This nanobody is designed against a resolvase helix-turn-helix (HTH) domain-containing protein from Acinetobacter; HTH domains commonly bind DNA. Every structure and outcome here is a computed prediction, and no binding has been measured in an assay.

Target sequence: MSGQPVPLEKLFKQMAETMQAEQNKFDQAVYQSASPTQKKRMLQNCYDNGIKVPDISKKTGVPESTIYSKIKTRGKK

Starting design: QVQLVESGGGLVQAGGSLRLSCAASGRDISNYMMGWFRQAPGKEREFVAAIDDVDGDTYYADSVKGRFTISRDNAKNTVYLQMNSLKPEDTAVYYCAARPTFSVYESESSYVYWGQGTQVTVSS

Predicted complex (target, then binder):
């Protein structure tokens, strides 16, 4: 009698969250394995391509303050 | 869609070598960052190696540096992992993975595509 469609929508949402978590793990592993020069280049490329620093932090697992210390920004700093 | 099929696993004595292959289909891998991960029983999947789609830069976990080499042959749509000086702790299921380049902002899927895995067993 509980013929409500809610379980299917919840399943799709859970799948999307799982896929995002796997993407982050992949990206973090690559970043962590990179040399210091590669790390700086990877962060700078993300920034130059318009990815916001909070999103770079999520992709790499690197704190925002550390990202700001490693890249050249277009604003004050 | 990208489909990945690993091959080349097996049983080998410590100190030996194996070469894993990852054949891709469905899409041209020249625009993908390709990687190898491994998982031993009871452990989390761990990163082994990756090769990027732009300059061919390679990345290795510390535990395999100097012993493993990742390479790609875009004409054959295939990625390889050459494993030398194998140790018992290298025993695991090895998975090929594909991810669109992550420094680009955009749109298309950010999917990680995984193969089914190939078993590597290193006996002492």

Residues are numbered sequentially along each chain. In the predicted starting pose, the nanobody lies mainly against target helices. Its framework residues Phe37 and Phe47 cover a greasy patch that includes the target's Phe26, Ala29 and Val30. From CDR2, Tyr59 reaches the target's Val30, Ala34, Gln38 and Met42, while Asp57 forms a salt bridge with the target's Arg41. CDR3 supplies most of the rest: Arg99 pairs with the target's Asp27, Phe102 lies against the target's Asp27, Met42, Cys46 and Lys59, and Tyr105 meets the target's Ile51. This design is the first baseline.

## Tyr59Met + Phe102Ile + Tyr105Met

What happens when three aromatic side chains, one in CDR2 and two in CDR3, become aliphatic ones? The design scores far below the baseline, which stays. Tyr59 had spanned the target's Val30, Ala34, Gln38 and Met42, Phe102 had covered Met42 and Cys46, and Tyr105 had touched Ile51. With all three replaced, the prediction no longer settles on a placement. Lost aromatic surface may be the cause, but the trial can't say which mutation matters most.

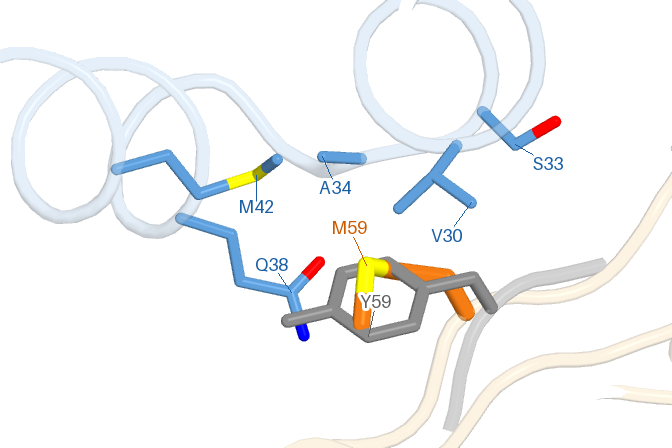
Tyr59Met beside the target's Val30, Ser33, Ala34, Gln38 and Met42, with the old side chain gray, the new one orange and the target's residues blue. These views use one predicted model apiece and draw its polar contacts as dashes; the description keeps to bonds found in a majority of the models.

## Tyr59Asn + Arg99Leu + Ser110Leu + Tyr111Glu

Can CDR2 take a small polar residue at 59 while CDR3 swaps a positive charge for leucine at 99, gains leucine at 110 and takes a negative charge at 111? This design scores far below the baseline, which is kept. Arg99 had held a salt bridge with the target's Asp27, and Tyr111 had rested on the target's Met19. No reliable pose remains to show new contacts. Leucine cannot replace arginine's charge, a likely part of the problem, though four mutations share the result.

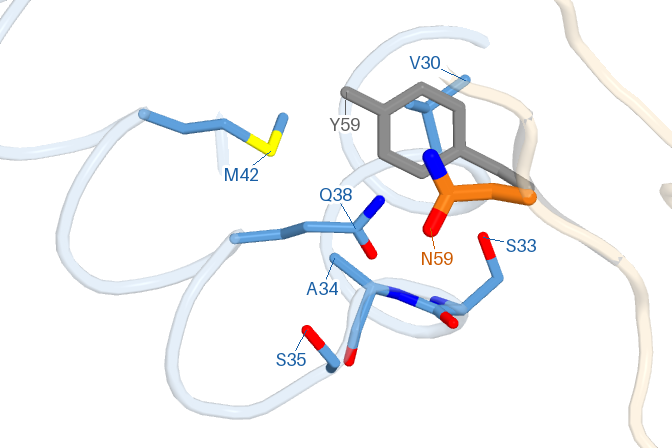
Tyr59Asn laid onto the earlier design's pose, near the target's Val30, Ser33, Ala34, Gln38 and Met42.

## Met33Leu + Phe102Ile + Tyr105Pro + Tyr111Arg

What if CDR1 takes leucine at 33, while CDR3 takes isoleucine at 102, proline at 105 and arginine at 111? The design scores above the baseline, and all four mutations carry forward. Leu33 keeps the target's Phe26 but loses Val30. Ile102 gives up Cys46 yet holds Asp27, Met42 and a backbone hydrogen bond to Lys59. Pro105 still meets Ile51, and Arg111 keeps Met19 while its backbone bonds to Gln23. The binder's unchanged Glu106 also gains a salt bridge with the target's Lys59, an opposite-charge pairing that may help. The mutations' separate shares are unknown.

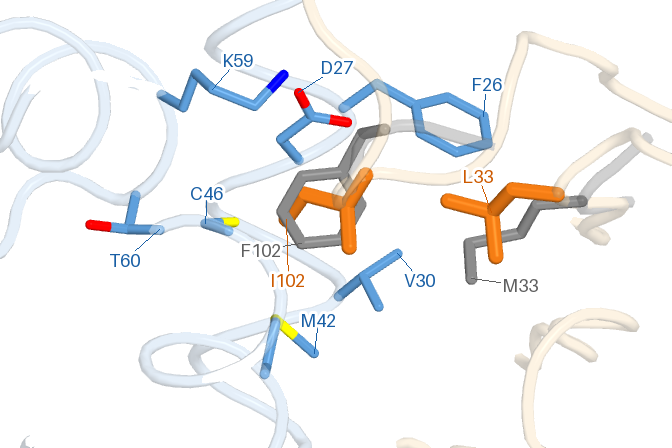
Met33Leu and Phe102Ile near the target's Phe26, Asp27, Val30, Met42, Cys46 and Lys59.

## Tyr59Leu + Arg99Ser + Arg111Tyr

Does the new baseline tolerate leucine at 59 in CDR2, serine at 99 in CDR3 and a return to tyrosine at 111? It scores far below, so the baseline stands. Before the change, Tyr59 covered four target residues, Arg99 paired with the target's Asp27, and Arg111 lay on Met19. Afterward the modelled placement is too uncertain to read. Serine is short and uncharged, so it probably cannot stand in for Arg99, but the trial doesn't separate that loss from the other two.

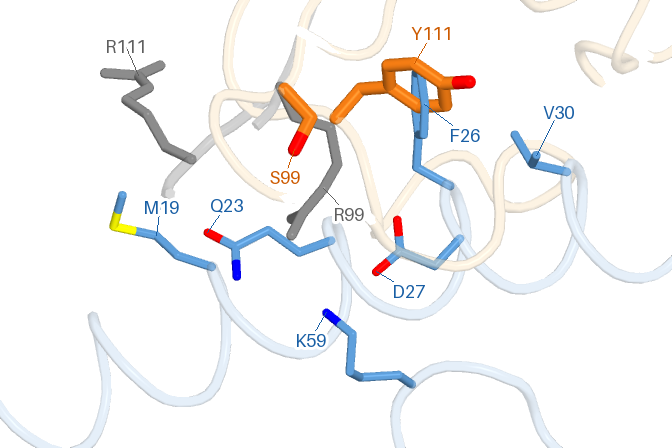
Arg99Ser and Arg111Tyr laid onto the earlier design's pose, near the target's Met19, Gln23, Phe26, Asp27 and Lys59.

## Arg99Ser + Ile102Pro + Glu106Tyr

Can CDR3 do without both of its charged partners, at 99 and 106, while proline takes over at 102? The answer is a score far below the baseline, which remains in place. The old Arg99 paired with the target's Asp27, and Glu106 with the target's Lys59. Between them, Ile102 touched Asp27 and Met42. Removing both salt bridges plausibly weakens the predicted interface, and the new pose cannot be trusted. Proline's own effect stays hidden.

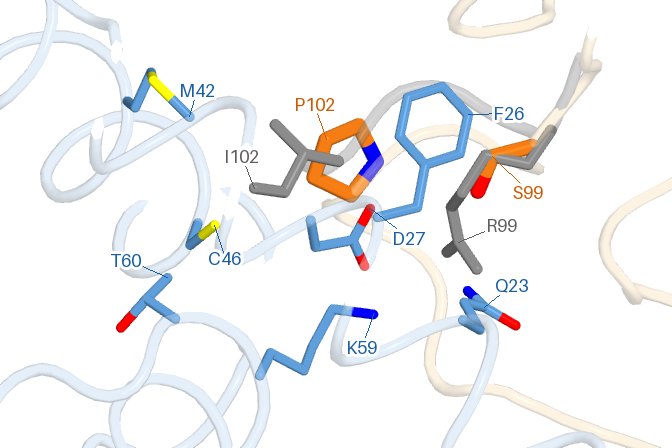
Ile102Pro and Arg99Ser near the target's Gln23, Phe26, Asp27, Met42 and Lys59.

## Asp55Lys + Ser103Asp + Ser110Asn

What follows from reversing a charge at CDR2's 55 and placing aspartate at 103 and asparagine at 110 in CDR3? The design scores below the baseline, though not drastically, and isn't adopted. Asp55 had a salt bridge with the target's Arg41; Lys55 puts like charges together, a probable cost. Ser103 had touched the target's Asn45 and Cys46 and bonded to Asn49 through its backbone, whereas Asp103 has no lasting contact. Asn110 does gain contact with the target's Gln23, including a backbone hydrogen bond, but the total still falls.

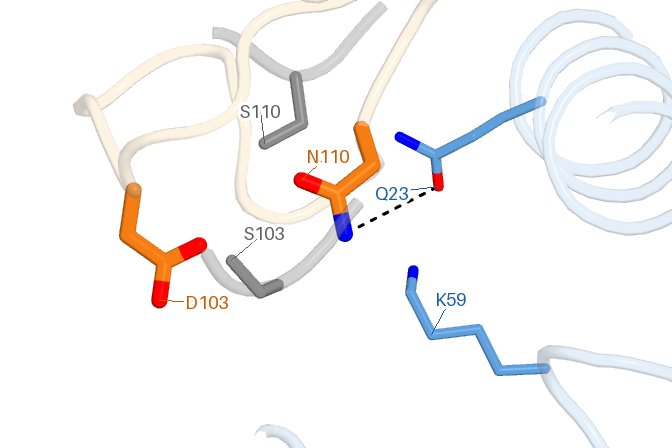
Ser103Asp and Ser110Asn near the target's Gln23 and Lys59, with the old binder laid onto the new pose.

## Leu33Phe + Arg99Ser + Ser110Pro

Would a larger aromatic at CDR1's 33 work alongside serine at 99 and proline at 110 in CDR3? This combination scores far below the baseline, which is unchanged. Leu33 had rested on the target's Phe26, Arg99 had paired with Asp27, and Ser110 had only brushed Gln23. The variant's placement is unresolved. Losing the positive charge at 99 is again a reasonable suspect, but phenylalanine's extra bulk cannot be cleared.

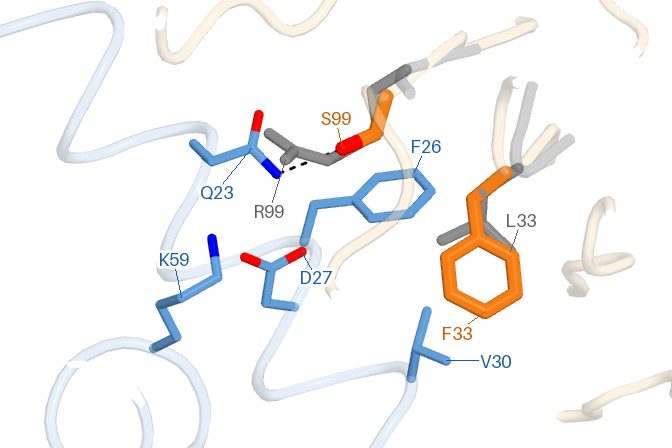
Arg99Ser and Leu33Phe near the target's Gln23, Phe26, Asp27, Val30 and Lys59.

## Asp55Gly + Arg99Ser + Ser103Pro

What if glycine replaces Asp55 in CDR2, with serine at 99 and proline at 103 in CDR3? The score drops far below the baseline, so none of these is kept. This time the contacts can be read. Gly55 loses the salt bridge with the target's Arg41, Ser99 keeps Phe26 but not the pairing with Asp27, and Pro103 only grazes Ile51. The binder shifts, and the unchanged Ile102 loses its contacts with the target's Asp27, Met42 and Lys59. Two missing charge pairs may explain much of the drop.

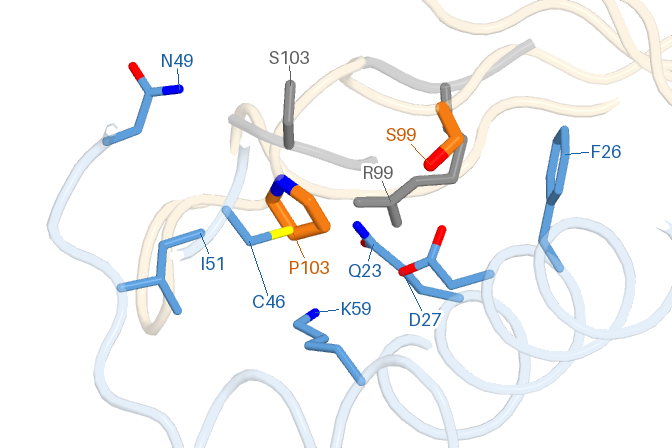
Arg99Ser and Ser103Pro near the target's Phe26, Asp27, Cys46, Asn49 and Ile51.

## Ser103Thr + Arg111His + Val112Met

How do three milder CDR3 changes fare, with threonine at 103, histidine at 111 and methionine at 112? The design scores below the baseline, which continues. Thr103 keeps every listed contact of Ser103, with the target's Asn45, Cys46 and Asn49. His111, however, loses Arg111's contact with Met19 and its backbone bond to Gln23, while Met112 drops Glu22. Histidine's shorter reach may contribute. New contacts from Ile102 to the target's Val30 and from Glu106 to Gln20 don't offset the decline.

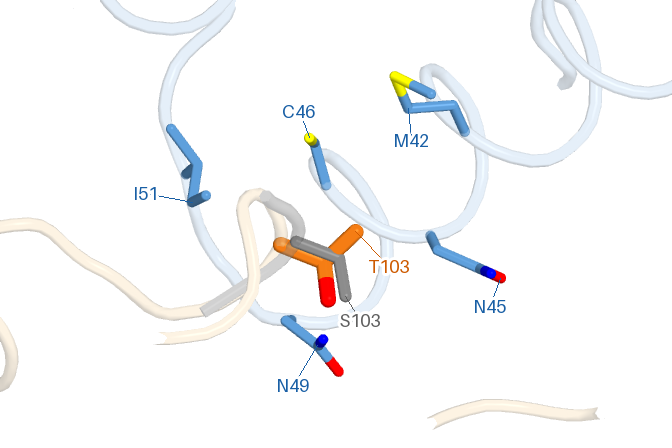
Ser103Thr near the target's Met42, Asn45, Cys46, Asn49 and Ile51.

## Leu33Ile + Ala50Pro + Ile102Ala

Can isoleucine at CDR1's 33 and proline at CDR2's 50 accompany a trimmed alanine at CDR3's 102? They score far below the baseline, and it stays. Leu33 had covered the target's Phe26, Ala50 had lain at the edge of Val30, and Ile102 had touched Asp27 and Met42. No dependable pose survives. Alanine offers much less greasy surface than isoleucine, a plausible loss, but the proline is equally open to suspicion.

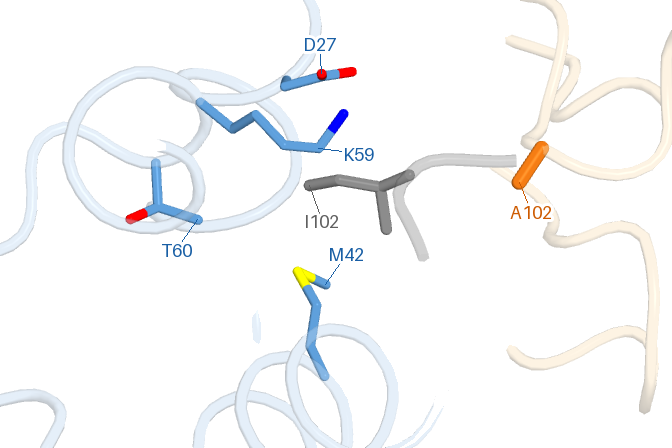
Ile102Ala laid onto the earlier design's pose, near the target's Asp27, Met42, Lys59 and Thr60.

## Leu33Phe + Thr58Val + Arg99Tyr + Ser103Met

Does more greasy or aromatic surface help, with phenylalanine at 33, valine at 58, tyrosine at 99 and methionine at 103? It scores far below the baseline, which holds. Thr58, in CDR2, had a backbone hydrogen bond to the target's Gln38; Arg99 had its salt bridge with Asp27; Ser103 sat against Asn45 and Cys46. The new arrangement is left undetermined. Tyrosine is aromatic but lacks arginine's positive charge, which may matter beside Asp27.

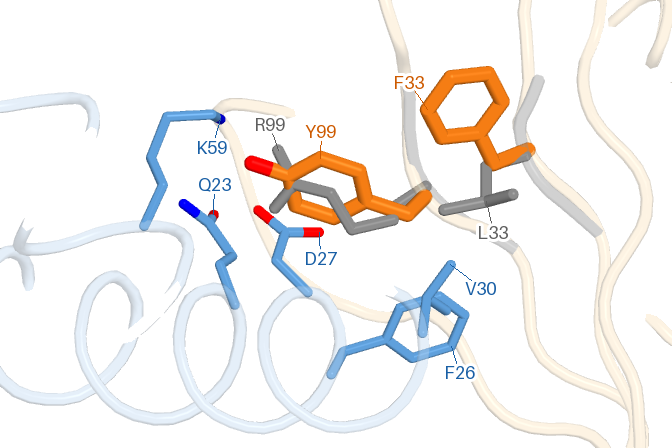
Arg99Tyr and Leu33Phe laid onto the earlier design's pose, near the target's Gln23, Phe26, Asp27, Val30 and Lys59.

## Tyr59His + Ser110Ala + Val112Tyr

Can a smaller aromatic ring serve at CDR2's 59 while CDR3 takes alanine at 110 and tyrosine at 112? The score is far below the baseline, so Tyr59, Ser110 and Val112 remain. Tyr59 had covered the target's Val30, Ala34, Gln38 and Met42, and Val112 had fitted against Glu22, Gln23 and Phe26. The variant gives no clear pose. Histidine is smaller and more polar than tyrosine, perhaps a poor match for this patch, though bulky Tyr112 could also be responsible.

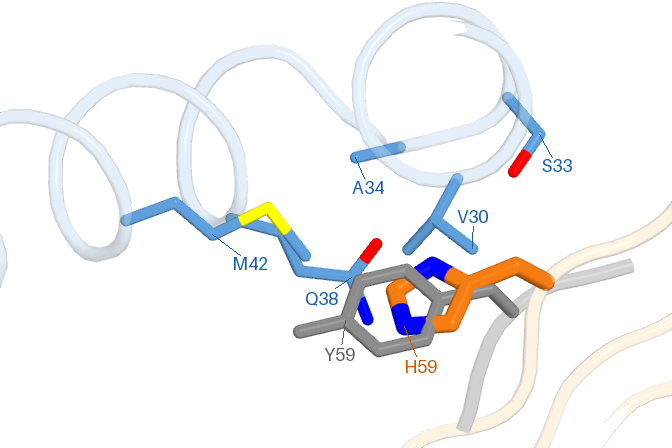
Tyr59His near the target's Val30, Ser33, Ala34, Gln38 and Met42.

## Leu33Val + Thr58Ile + Tyr59Arg + Arg99Tyr

What if CDR1 takes valine at 33, CDR2 takes isoleucine at 58 and arginine at 59, and CDR3 takes tyrosine at 99? This design also scores far below the baseline, which is retained. The change removes Tyr59 from its four-residue patch and Arg99 from the target's Asp27. Where the variant would sit is unclear. Moving the positive charge from 99 to 59 probably leaves Asp27 without its partner, but four changes are entangled here.

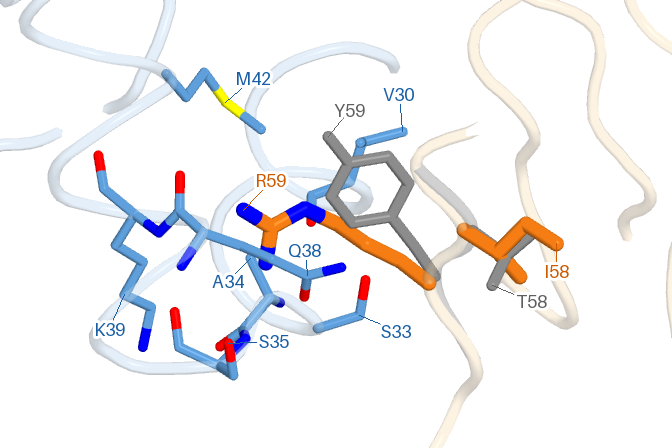
Tyr59Arg and Thr58Ile laid onto the earlier design's pose, near the target's Val30, Ala34, Gln38, Lys39 and Met42.

## Asp57Ser + Arg99Lys + Ile102Met

Can serine replace Asp57 in CDR2 while lysine and methionine enter CDR3 at 99 and 102? The design scores above the baseline, and all three mutations carry forward. Lys99 retains Arg99's contacts, including the salt bridge with the target's Asp27, consistent with a need for positive charge. Met102 adds Cys46 to Asp27 and Met42 but loses the backbone bond to Lys59. Ser57 gives up the salt bridge with the target's Arg41, and Glu106 gains a hydrogen bond to Gln20. Which change raises the score is unresolved.

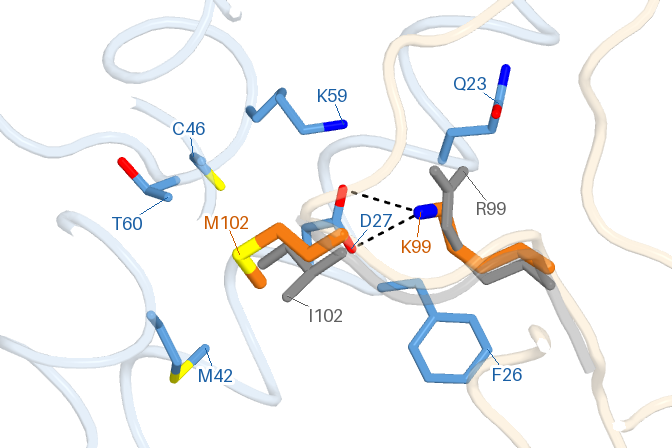
Ile102Met and Arg99Lys near the target's Gln23, Phe26, Asp27, Met42, Cys46 and Lys59.

## Leu33Lys + Gly35Leu + Thr58Asp

What happens when CDR1 takes lysine at 33 and leucine at 35, and CDR2 takes aspartate at 58? The result scores far below the baseline, which doesn't change. Leu33 now covers both Phe26 and Val30 of the target, Gly35 lies close to Phe26, and Thr58 bonds to Gln38 through its backbone. The variant has no well-defined pose. A charged lysine is likely unwelcome against that greasy pair, though the other two mutations may do harm too.

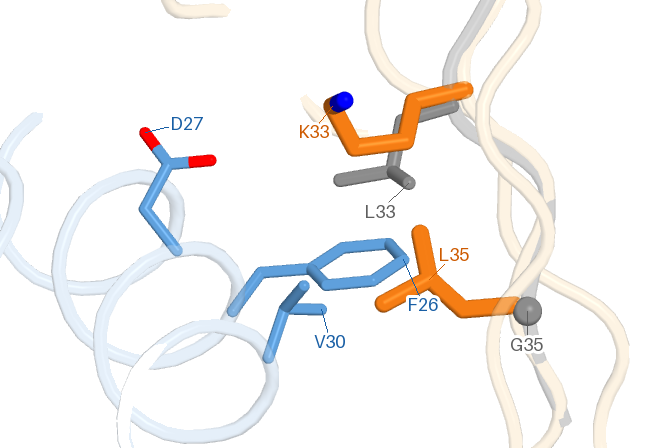
Leu33Lys and Gly35Leu laid onto the earlier design's pose, near the target's Phe26, Asp27 and Val30.

## Ala50Ile + Glu106Lys + Ser110Asn

Can CDR2 hold isoleucine at 50 while CDR3 reverses the charge at 106 and takes asparagine at 110? It scores far below the baseline, and the baseline survives. Glu106 had paired with the target's Lys59 and hydrogen-bonded to Gln20, despite lying near the like-charged Asp27. Lysine would instead bring like charge to Lys59, a probable penalty. The pose is too uncertain to confirm this, or to rule out the bulkier Ile50.

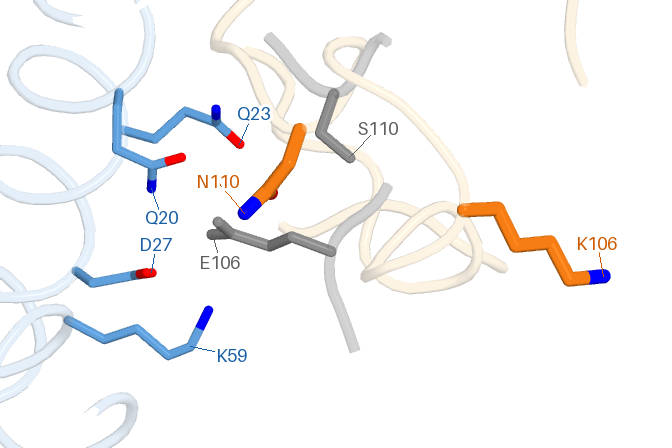
Glu106Lys and Ser110Asn laid onto the earlier design's pose, near the target's Gln20, Gln23, Asp27 and Lys59.

## Met34Val + Ser103Val + Val104Ile

Do three valine and isoleucine swaps, at 34 in CDR1 and at 103 and 104 in CDR3, change anything? The design scores level with the baseline, so the baseline is kept. Val34 and Ile104 make the same marginal contacts as before, with the target's Phe26 and Ile51. Val103 loses the backbone bond to Asn49 but touches Asn45, Cys46 and Asn49. Added greasy contact may balance the lost bond.

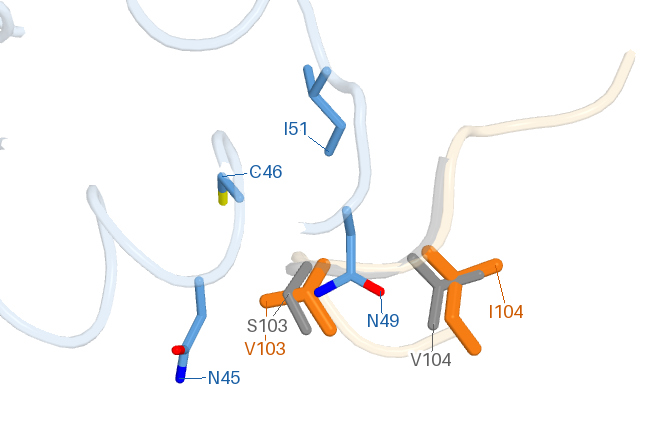
Ser103Val and Val104Ile near the target's Asn45, Cys46, Asn49 and Ile51.

## Asp53Trp + Met102Ile + Val104Leu

What if tryptophan enters CDR2 at 53 while CDR3 returns to isoleucine at 102 and takes leucine at 104? The design scores above the baseline, and the three mutations are carried forward. Ile102 loses Cys46 but regains the backbone bond to the target's Lys59. Leu104 lightly meets Asn49, Ile51 and Lys59, where Val104 reached only Ile51; its larger side chain may help. Trp53, like Asp53, has no lasting target contact, so the contacts don't explain any effect it has.

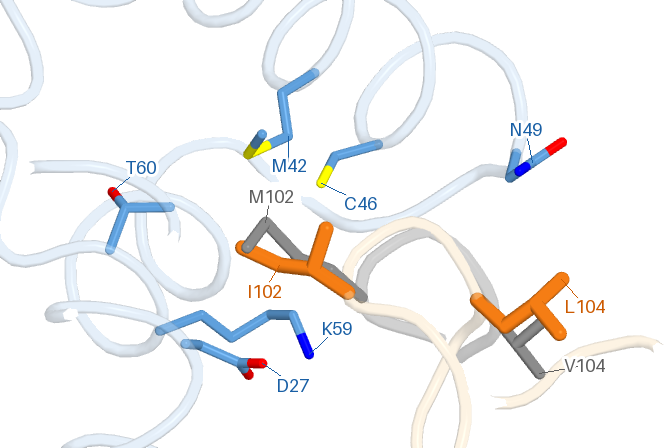
Met102Ile and Val104Leu near the target's Asp27, Met42, Cys46, Asn49, Ile51 and Lys59.

## The final design

This last baseline is the overall best, scoring far above the starting design with a confidently predicted interface. It differs from the start by Met33Leu, Asp53Trp, Asp57Ser, Arg99Lys, Phe102Ile, Val104Leu, Tyr105Pro and Tyr111Arg.

Final sequence: QVQLVESGGGLVQAGGSLRLSCAASGRDISNYLMGWFRQAPGKEREFVAAIDWVDGSTYYADSVKGRFTISRDNAKNTVYLQMNSLKPEDTAVYYCAAKPTISLPESESSRVYWGQGTQVTVSS

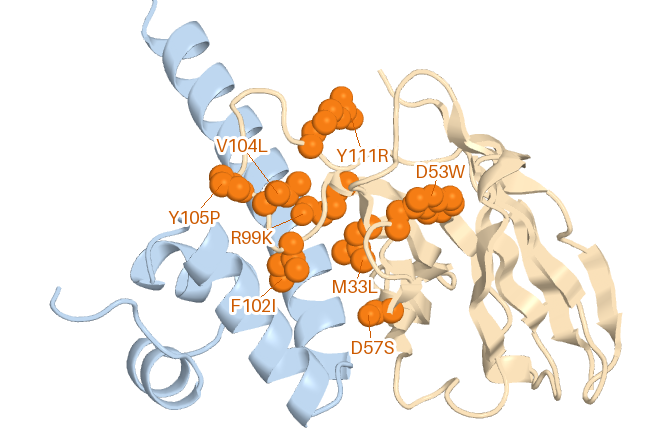
The whole final complex, with the target pale blue, the binder pale orange and the side chains that differ from the start shown as orange spheres.

## What this target wants from a binder

The predictions favor a greasy center bordered by matched charges. Against the target's Phe26 and Val30, they favor leucine at binder position 33, beside the unchanged Phe37 and Phe47. Phenylalanine, isoleucine, valine and lysine at 33 all appear in designs that score far lower, always with other mutations. Tyr59 looks valuable over Val30, Ala34, Gln38 and Met42: all five replacements tried accompany large drops, though never alone.

At 99, the predictions favor a positive charge facing the target's Asp27. Arginine and lysine both serve, while serine, leucine and tyrosine occur only in far weaker designs. Glu106 suits the target's Lys59, and neither tyrosine nor lysine fares well there in combination. At 102, isoleucine or methionine fits near Asp27 and Met42; alanine and proline come with large losses. Yet isoleucine also appears in one failed combination, so it is no guarantee.

Pro105 can keep contact with Ile51, and Arg111 can lie along Met19. Position 103 accepts valine without a net change, but aspartate, proline, threonine and methionine all sit in lower-scoring designs. Small residues at 50 and 110 also look safer than the replacements tried. The main things to avoid are losing the charge at 99, reversing it at 106, and disturbing Tyr59. Because mutations always came in groups, each lesson is a lead to test singly, not a settled rule.